# Designing a minibinder for a Pseudomonas RHS repeat protein

The binder covers a broad surface of strands and connecting loops, where tyrosines and other hydrophobic residues mix with charged side chains. This surface belongs to an RHS repeat domain-containing protein from Pseudomonas, and the sequence shown may be a single domain of it.

Target: GGAKRYRYDDLGRQIAREDEQGALTQYQWDSVGRLIRIVLPGGATREYSYNPYGKITAERDERGHVTRYEYADGLHLISRRLNADGTQVNYRYDNARLLLTEIENEVGETYRLNYHPNGLIQQEIG

Starting design, an 86-residue minibinder: MEKLSDNYRVQVFYDPEENFVLIQLVDANGKLLDSFISHDPDLIFYFFGQIKQAVRKIVKDEKEREEILKRLDEIEERVIKKIEER

Modelled complex:
Amino acid sequence: GGAKRYRYDDLGRQIAREDEQGALTQYQWDSVGRLIRIVLPGGATREYSYNPYGKITAERDERGHVTRYEYADGLHLISRRLNADGTQVNYRYDNARLLLTEIENEVGETYRLNYHPNGLIQQEIG
Amino acid sequence: MEKLSDNYRVQVFYDPEENFVLIQLVDANGKLLDSFISHDPDLIFYFFGQIKQAVRKIVKDEKEREEILKRLDEIEERVIKKIEER
Repeated sequence: GGAKRYRYDDLGRQIAREDEQGALTQYQWDSVGRLIRIVLPGGATREYSYNPYGKITAERDERGHVTRYEYADGLHLISRRLNADGTQVNYRYDNARLLLTEIENEVGETYRLNYHPNGLIQQEIG
Repeated sequence: MEKLSDNYRVQVFYDPEENFVLIQLVDANGKLLDSFISHDPDLIFYFFGQIKQAVRKIVKDEKEREEILKRLDEIEERVIKKIEER
């Protein structure tokens, strides 16, 4: 086994990651610092598009399938993910702090996120 | 939620069953300043990069800014380790 390796451009943006087996993932950036393409091991790509506010609007996966994202009017918060197969995911926010409170998946099941009064999420990675 | 300084917090949530990552940058009062959600955990480094850029634009005090950036590096490292351990 080798070591994990990371490469960066002159602006400090990650342009490559190599796992312990030598599998190489590469990252391409536009002139304003947005990630526009991931080149997977083997050469397949994922591509990303953005609105003027820097929020993702479309993803094209390595098989050519396109996922699109809609945003709440005037809030720049994701409201819907439109999957390539015609299914969708919906996102809902509280009115007071605009924190994400619900994700409704493709089969109508709702995942809820709860927050303490100070805005801390009750479930954390770490 | 992880404290970045007296004025800023970050929340990172990873749910392996629903396969999504949520990152929210908030001020000390819990007001949302920026957020990123994705169903691809391999984009964690990108999302932390975006939050660091936001910090560089918003936080003018050099010492506070460097403290926050260092803290974000520590948080990112722990998140990546947890995802790799799943």

All structures and binding outcomes here are computational estimates, and none has been measured. Each trial mutates the current lead, initially the starting design, and is compared with it. Residues belong to the binder unless marked as the target's.

## 1. What happens with D to E at position 34 and R to Y at position 78?

D34, in the fourth strand, forms a salt bridge with target K55, while R78, in the second helix, has no lasting target contact. Predicted affinity is essentially unchanged, and neither mutation is kept. E34 preserves the bridge, suggesting that either acid can reach the lysine. Y78 stays off the interface.

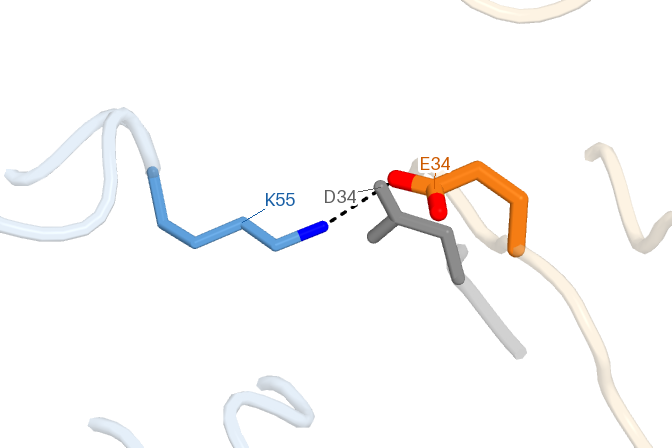
D to E at position 34 beside target K55, with the old side chain gray, the new one orange and target residues blue. The close-ups each come from a single predicted structure, whose polar contacts are dashed; a bond that most other predictions lack is treated as absent in the text.

## 2. How do L to P at position 22 and Y to D at position 46 fare?

L22, in the third strand, rests on target L100. Y46, in the first helix, lies against target W29, R34, L35 and Y50. The variant ranks far worse and cannot be placed reliably on the target. Proline may disrupt the strand, and aspartate cannot replace a broad aromatic surface, so either could be responsible.

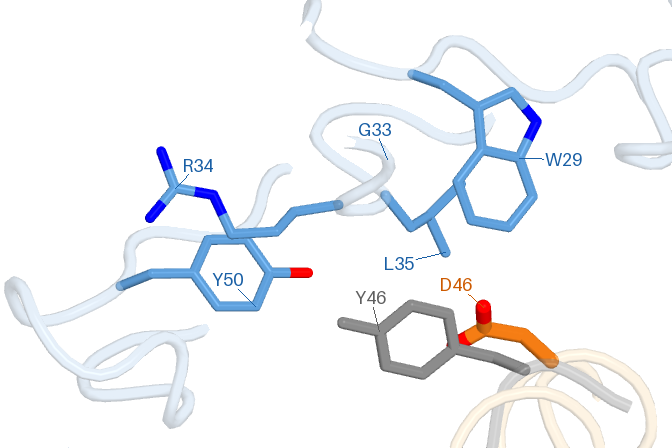
Y to D at position 46, with target W29, R34, L35 and Y50.

## 3. What comes of F to T at position 13 and Y to L at position 14?

In the second strand, F13 touches target I121 and Q123, while Y14 has no regular partner on the target. The pair ranks about level with the current lead and is set aside. T13 only grazes target Y111, L113 and I121, and L14 makes no lasting contact. The ring at 13 appears dispensable.

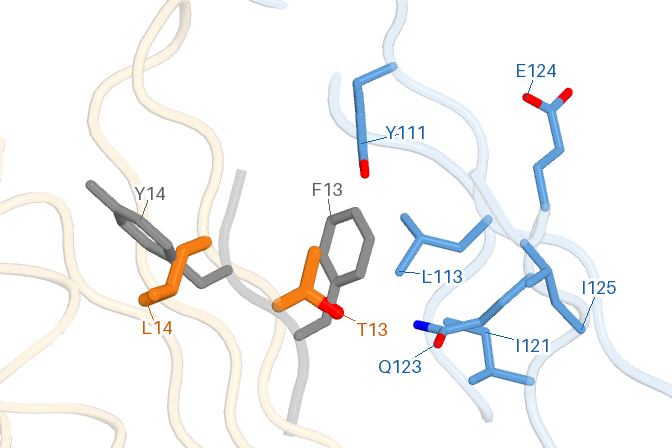
F to T at position 13 and Y to L at position 14, with target Y111, L113, I121 and Q123.

## 4. What about F to E at position 13 with L to N at position 43?

F13 lies on target I121 and Q123, and L43, in the first helix, meets target Y48. These mutations are predicted to impair binding, and no dependable bound structure emerges. Since position 13 has already tolerated losing its ring, a polar asparagine at 43 is the likelier cause, though it is not tested alone.

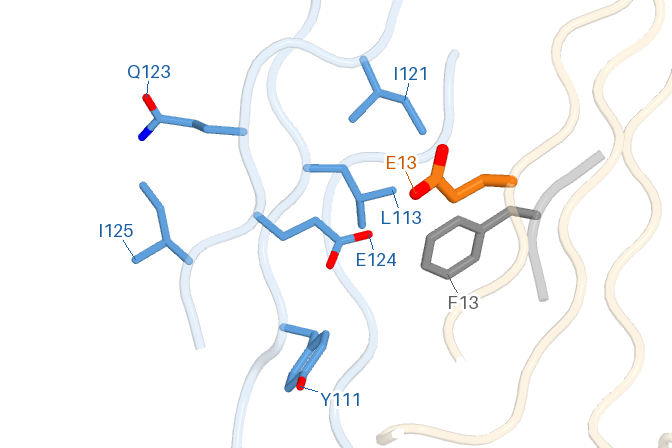
F to E at position 13, with target L113, I121 and Q123.

## 5. Does K to R at position 52 matter?

K52, in the first helix, has no persistent target contact. The predicted effect is neutral, so lysine stays. R52 likewise finds no partner. Elsewhere, S38 and H39 gain hydrogen bonds to target E59 and H39 loses one to target R81, with no evident net benefit.

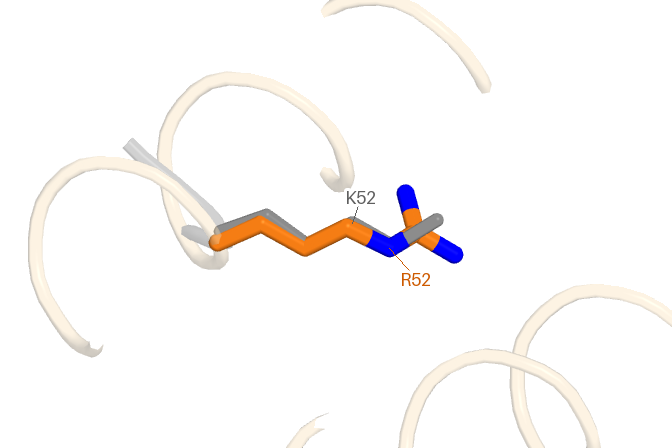
K to R at position 52, with no target residue near enough to be drawn.

## 6. What does E to F at position 18 do?

E18 sits in a loop against target Y111. Predicted affinity increases, and this variant becomes the current lead. F18 keeps that contact and extends across target N105, E109 and T110. The ring probably covers this patch better than glutamate, and removing a negative charge near target E109 may also help.

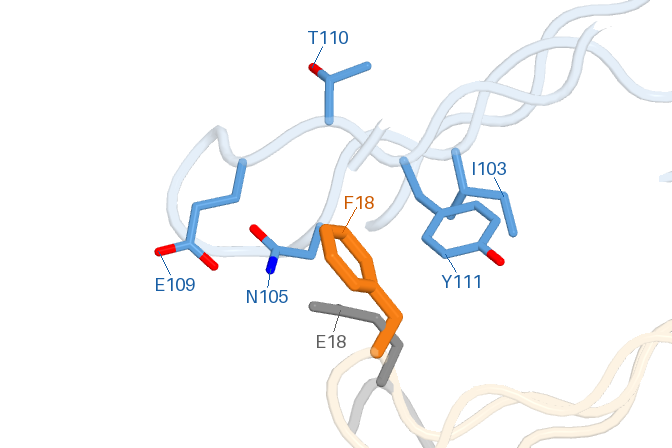
E to F at position 18, with target N105, E109, T110 and Y111.

## 7. What follows from F to W at position 20 and E to N at position 84?

F20, in the third strand, contacts target I103 and Y111. E84, in the second helix, forms salt bridges with target K4 and R17. The variant is expected to be a much weaker binder and is dropped.

W20 retains only target I103, N84 loses both bridges, and F18 comes away from target E109, T110 and Y111. The larger ring may displace its neighbor, but the lost charge could matter too.

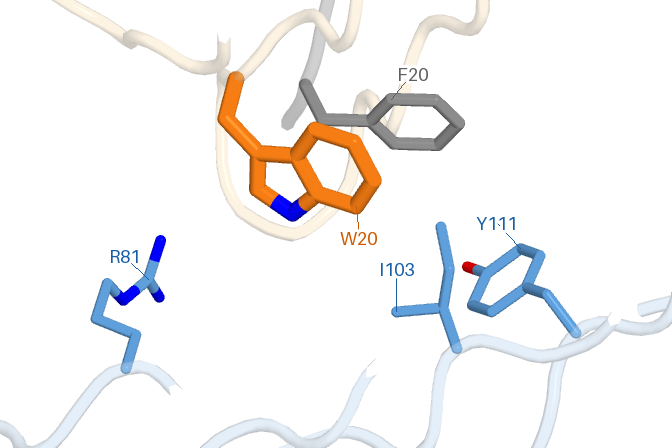
F to W at position 20, with target R81, I103 and Y111.

## 8. What happens with F to K at position 18, F to L at 20, D to N at 34 and F to K at 36?

F18 and F20 together cover the target from I103 to Y111. D34 pairs with target K55, which F36 only brushes. The combination ranks worse.

K18 keeps just target Y111, and L20 just target I103. N34 loses the salt bridge, and K36 puts a positive charge beside target K55. Reduced packing and charge repulsion are both plausible causes.

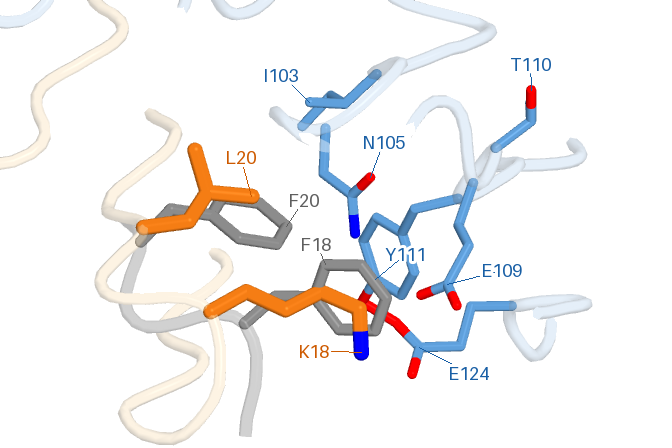
F to K at position 18 and F to L at position 20, with target I103, N105, E109 and Y111.

## 9. How about F to L at position 18, F to M at 20, V to Y at 26 and I to Q at 37?

The two phenylalanines share target Y111 and cover its surroundings. V26 grazes target L99, and I37, in the fourth strand, rests on target Y91 and I103. The predicted effect is negative.

The binder shifts, with L18 on target I103, N105 and Y111, and M20 on target Y91 and I103. Y26 reaches target L99, and Q37 meets target I78. These new contacts apparently fail to make up for the original hydrophobic fit.

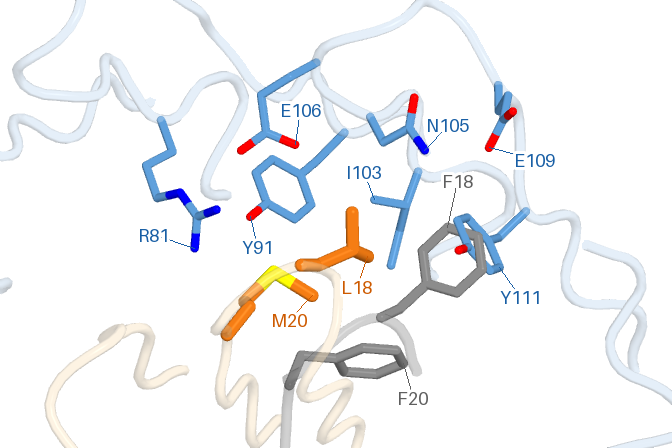
F to L at position 18 and F to M at position 20, with target Y91, I103, N105 and Y111.

## 10. What do F to R at position 20 and D to L at position 40 bring?

F20 lies against target I103 and Y111, and the loop residue D40 forms a salt bridge with target R46. Predicted affinity decreases sharply, and the binder's placement becomes uncertain. One mutation brings charge to a hydrophobic patch and the other removes an ion pair, so both may contribute.

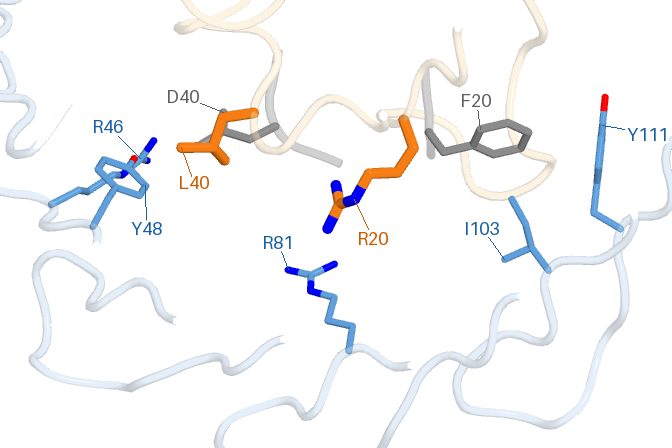
D to L at position 40 and F to R at position 20, overlaid on the earlier design's pose, with target R46, Y48, I103 and Y111.

## 11. What is the effect of H to F at position 39 and D to E at position 40?

H39 leans on target R81 and hydrogen-bonds to target Y91, while D40 pairs with target R46. This variant ranks far below the current lead, with no trustworthy binding arrangement. Phenylalanine cannot make histidine's side-chain hydrogen bonds, and glutamate keeps the charge but changes its reach. The loop may need a precise polar fit.

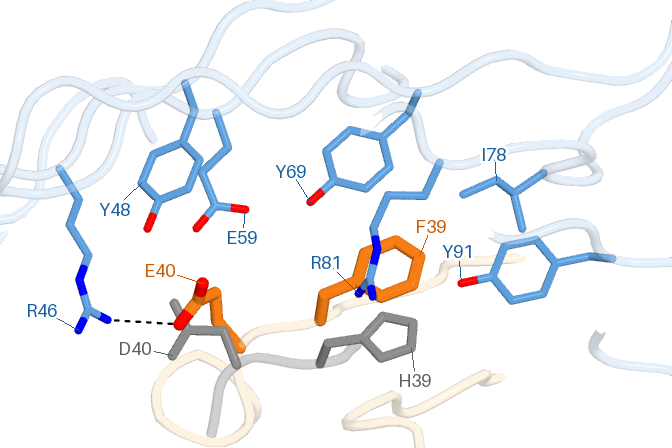
H to F at position 39 and D to E at position 40, with target R46, R81 and Y91.

## 12. How do D to V at position 15 and K to Y at position 31 fare?

D15, in the second strand, touches and hydrogen-bonds to target Y111. K31, in a loop, barely reaches target R97. Together the mutations are predicted to improve binding, and both enter the current lead.

V15 stays against target Y111 without the hydrogen bond, and Y31 settles on target A96 and R97. Valine may suit the aromatic surface, while tyrosine adds packing and removes a positive charge near an arginine. Their shares cannot be separated.

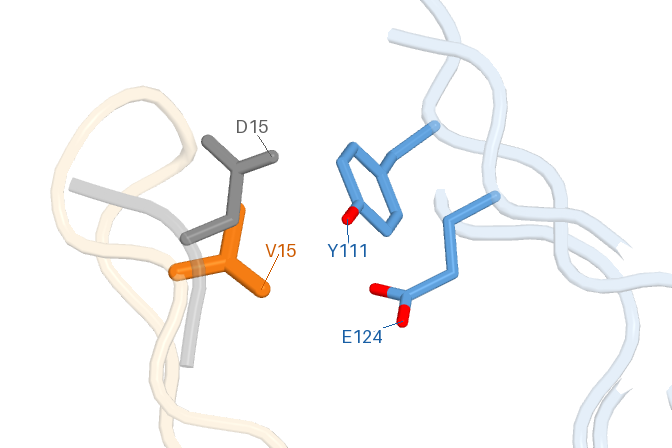
D to V at position 15, with target Y111 and E124.

## 13. What comes of Q to L at position 11, N to I at 29, Y to H at 31 and L to Y at 43?

Q11 hydrogen-bonds to the backbone of target I121, and N29 makes a backbone hydrogen bond with target R97. Y31 covers target A96 and R97, and L43 touches target I38 and Y48. The predicted effect is strongly negative.

L11 and I29 lose those hydrogen bonds, although L11 touches target Y115 and I121. H31 keeps only target R97. Y43 contacts target L35, Y48 and I56 and hydrogen-bonds to target Y50. Lost polar bonds or the added bulk at 43 could be to blame.

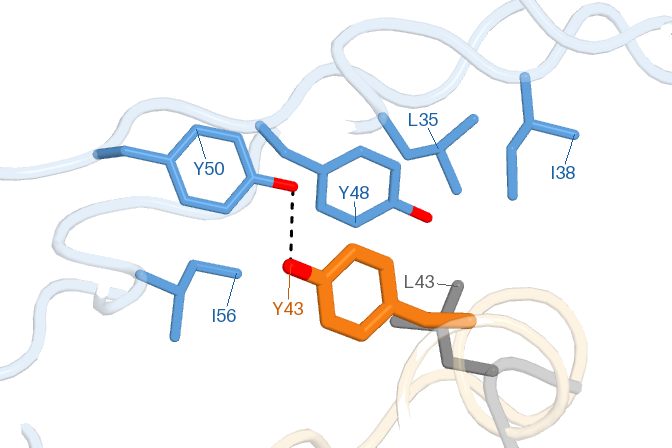
L to Y at position 43, with target L35, Y48, Y50 and I56.

## 14. What about F to E at position 13, N to E at 19, F to Y at 36 and F to I at 45?

F13 contacts target L113, I121 and E124, N19 has no stable partner, and F36 skims target K55. F45, in the first helix, lies on target Q14, Y27 and W29. The variant ranks better, and all four mutations are carried forward.

E19 forms a salt bridge and a backbone hydrogen bond with target R81, despite lying near the like-charged target E106. Y36 rests on target K55. E13 keeps target L113, and I45 keeps target Y27 and W29. The new links at 19 and 36 could explain the gain, but neither is isolated.

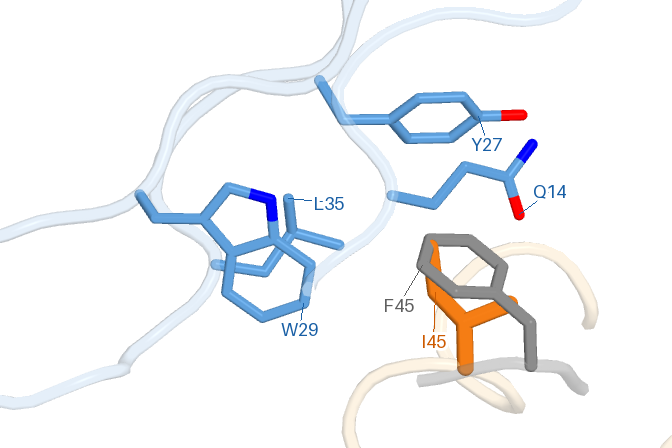
F to I at position 45, with target Q14, Y27 and W29.

## 15. What does L to F at position 43 do?

L43 rests against target Y48. With this single mutation, the design is expected to be a far weaker binder, so leucine stays.

F43 touches target L35, Y48, Y50 and I56, but nearby S38 loses its hydrogen bond to target Y69, D40 its packing against target Y48, and D42 its contact with target I38. The ring probably unsettles its neighbors, which also fits the tyrosine result in trial 13.

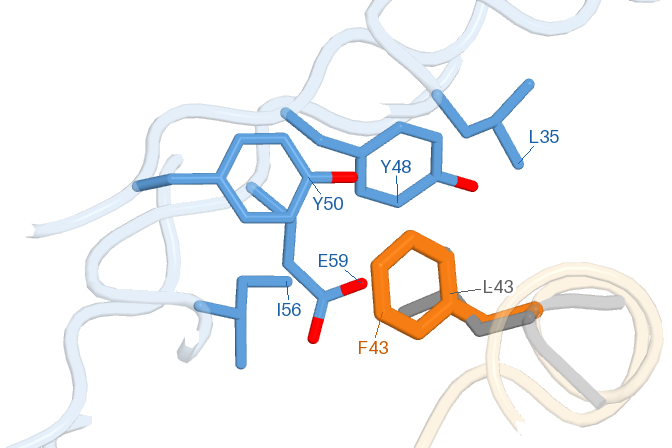
L to F at position 43, with target L35, Y48, Y50 and I56.

## 16. Does K to Q at position 3 matter?

K3, in the first strand, makes no sustained target contact. Predicted affinity holds steady, and the mutation is not retained. Q3 also stays clear of the target, so charge here seems unimportant.

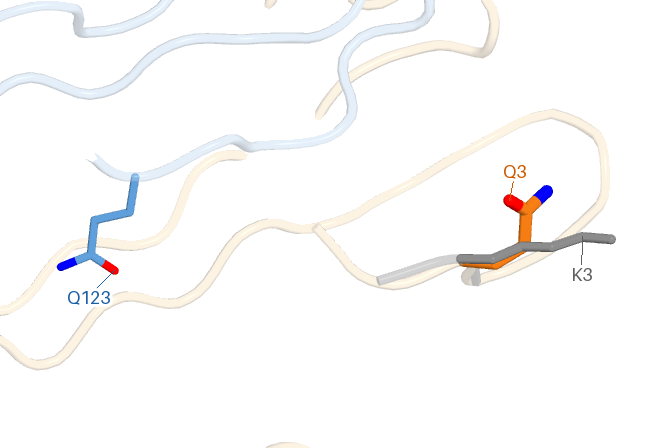
K to Q at position 3, with target Q123.

## 17. What happens with G to A at position 30?

G30, in a loop, lightly touches target R97 and L99. The variant ranks about the same, and glycine remains. A30 sits against target R97, but the added methyl group apparently contributes little.

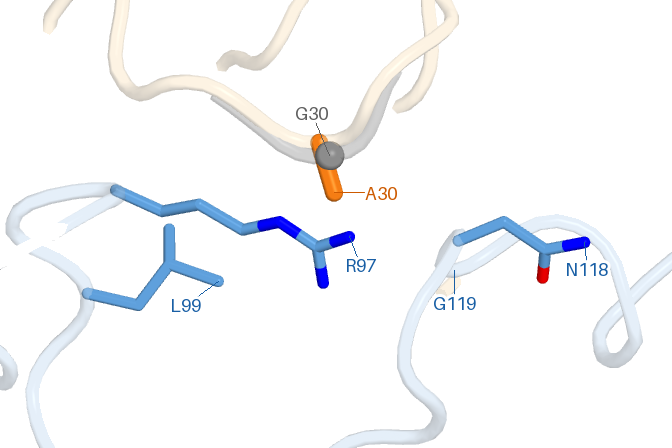
G to A at position 30, with target R97 and L99.

## 18. How do F to L at position 20, Y to F at 31, L to I at 32 and Q to K at 50 fare?

F20 contacts target I103 and Y111, and Y31 covers target A96 and R97. L32 lies on target L98 and L99 and shares a backbone hydrogen bond with target R97. Q50 grazes target G33. The set is predicted to impair binding severely and is discarded.

L20 loses target Y111, F31 loses target A96, I32 loses the backbone bond, and K50 has no stable contact. Q24 also gives up its hydrogen bonds to target L100 and Y115. Mostly conservative changes may add up to a loosened interface.

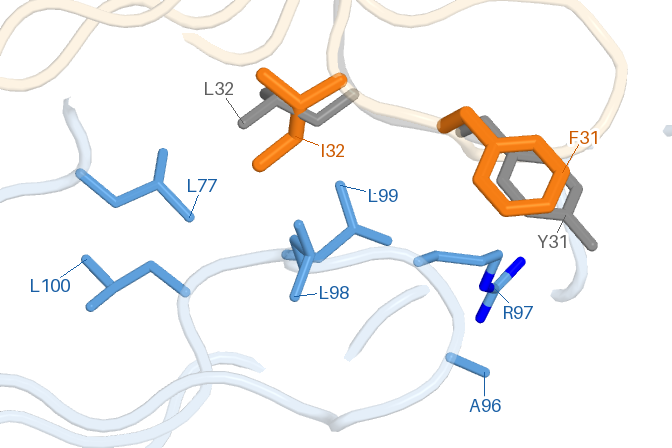
L to I at position 32 and Y to F at position 31, with target A96, R97, L98 and L99.

## What does this target want from a binder?

The best design is that of trial 14, which also carries the mutations of trials 6 and 12. It ranks far better than the start, and its interface is predicted with confidence.

Final design: MEKLSDNYRVQVEYVPEFEFVLIQLVDANGYLLDSYISHDPDLIIYFFGQIKQAVRKIVKDEKEREEILKRLDEIEERVIKKIEER

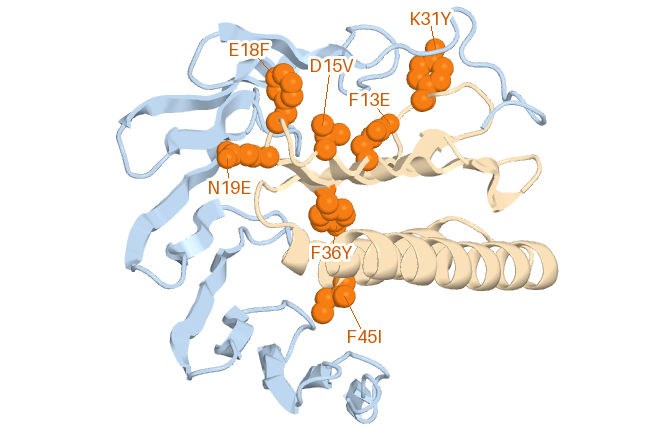
The final complex, with the target pale blue, the binder pale orange and side chains that differ from the start as orange spheres.

The predictions favor hydrophobic cover around target I103 and Y111, provided by F18, F20 and V15. Phenylalanine at 18 is the only gain traced to a single mutation. Every variant replacing F20 ranks worse, though each has other changes. Y31 and L32 suit the target loop from A96 to L99, while L22, I37, I45 and Y46 supply further packing.

The favored design sets acids against the target's positive residues: E19 with R81, D34 with K55, D40 and D42 with R46, and E84 with K4 and R17. Q24, S38 and H39 add hydrogen bonds. Positions 3, 13, 14, 30, 52 and 78 appear to tolerate the changes tried.

The clearest predicted warning is against an aromatic ring at 43, where leucine fares best despite touching less of the target. Evidence from combined mutations also argues against a positive charge beside target K55, changes to H39 and D40, proline at 22 and an acid at 46.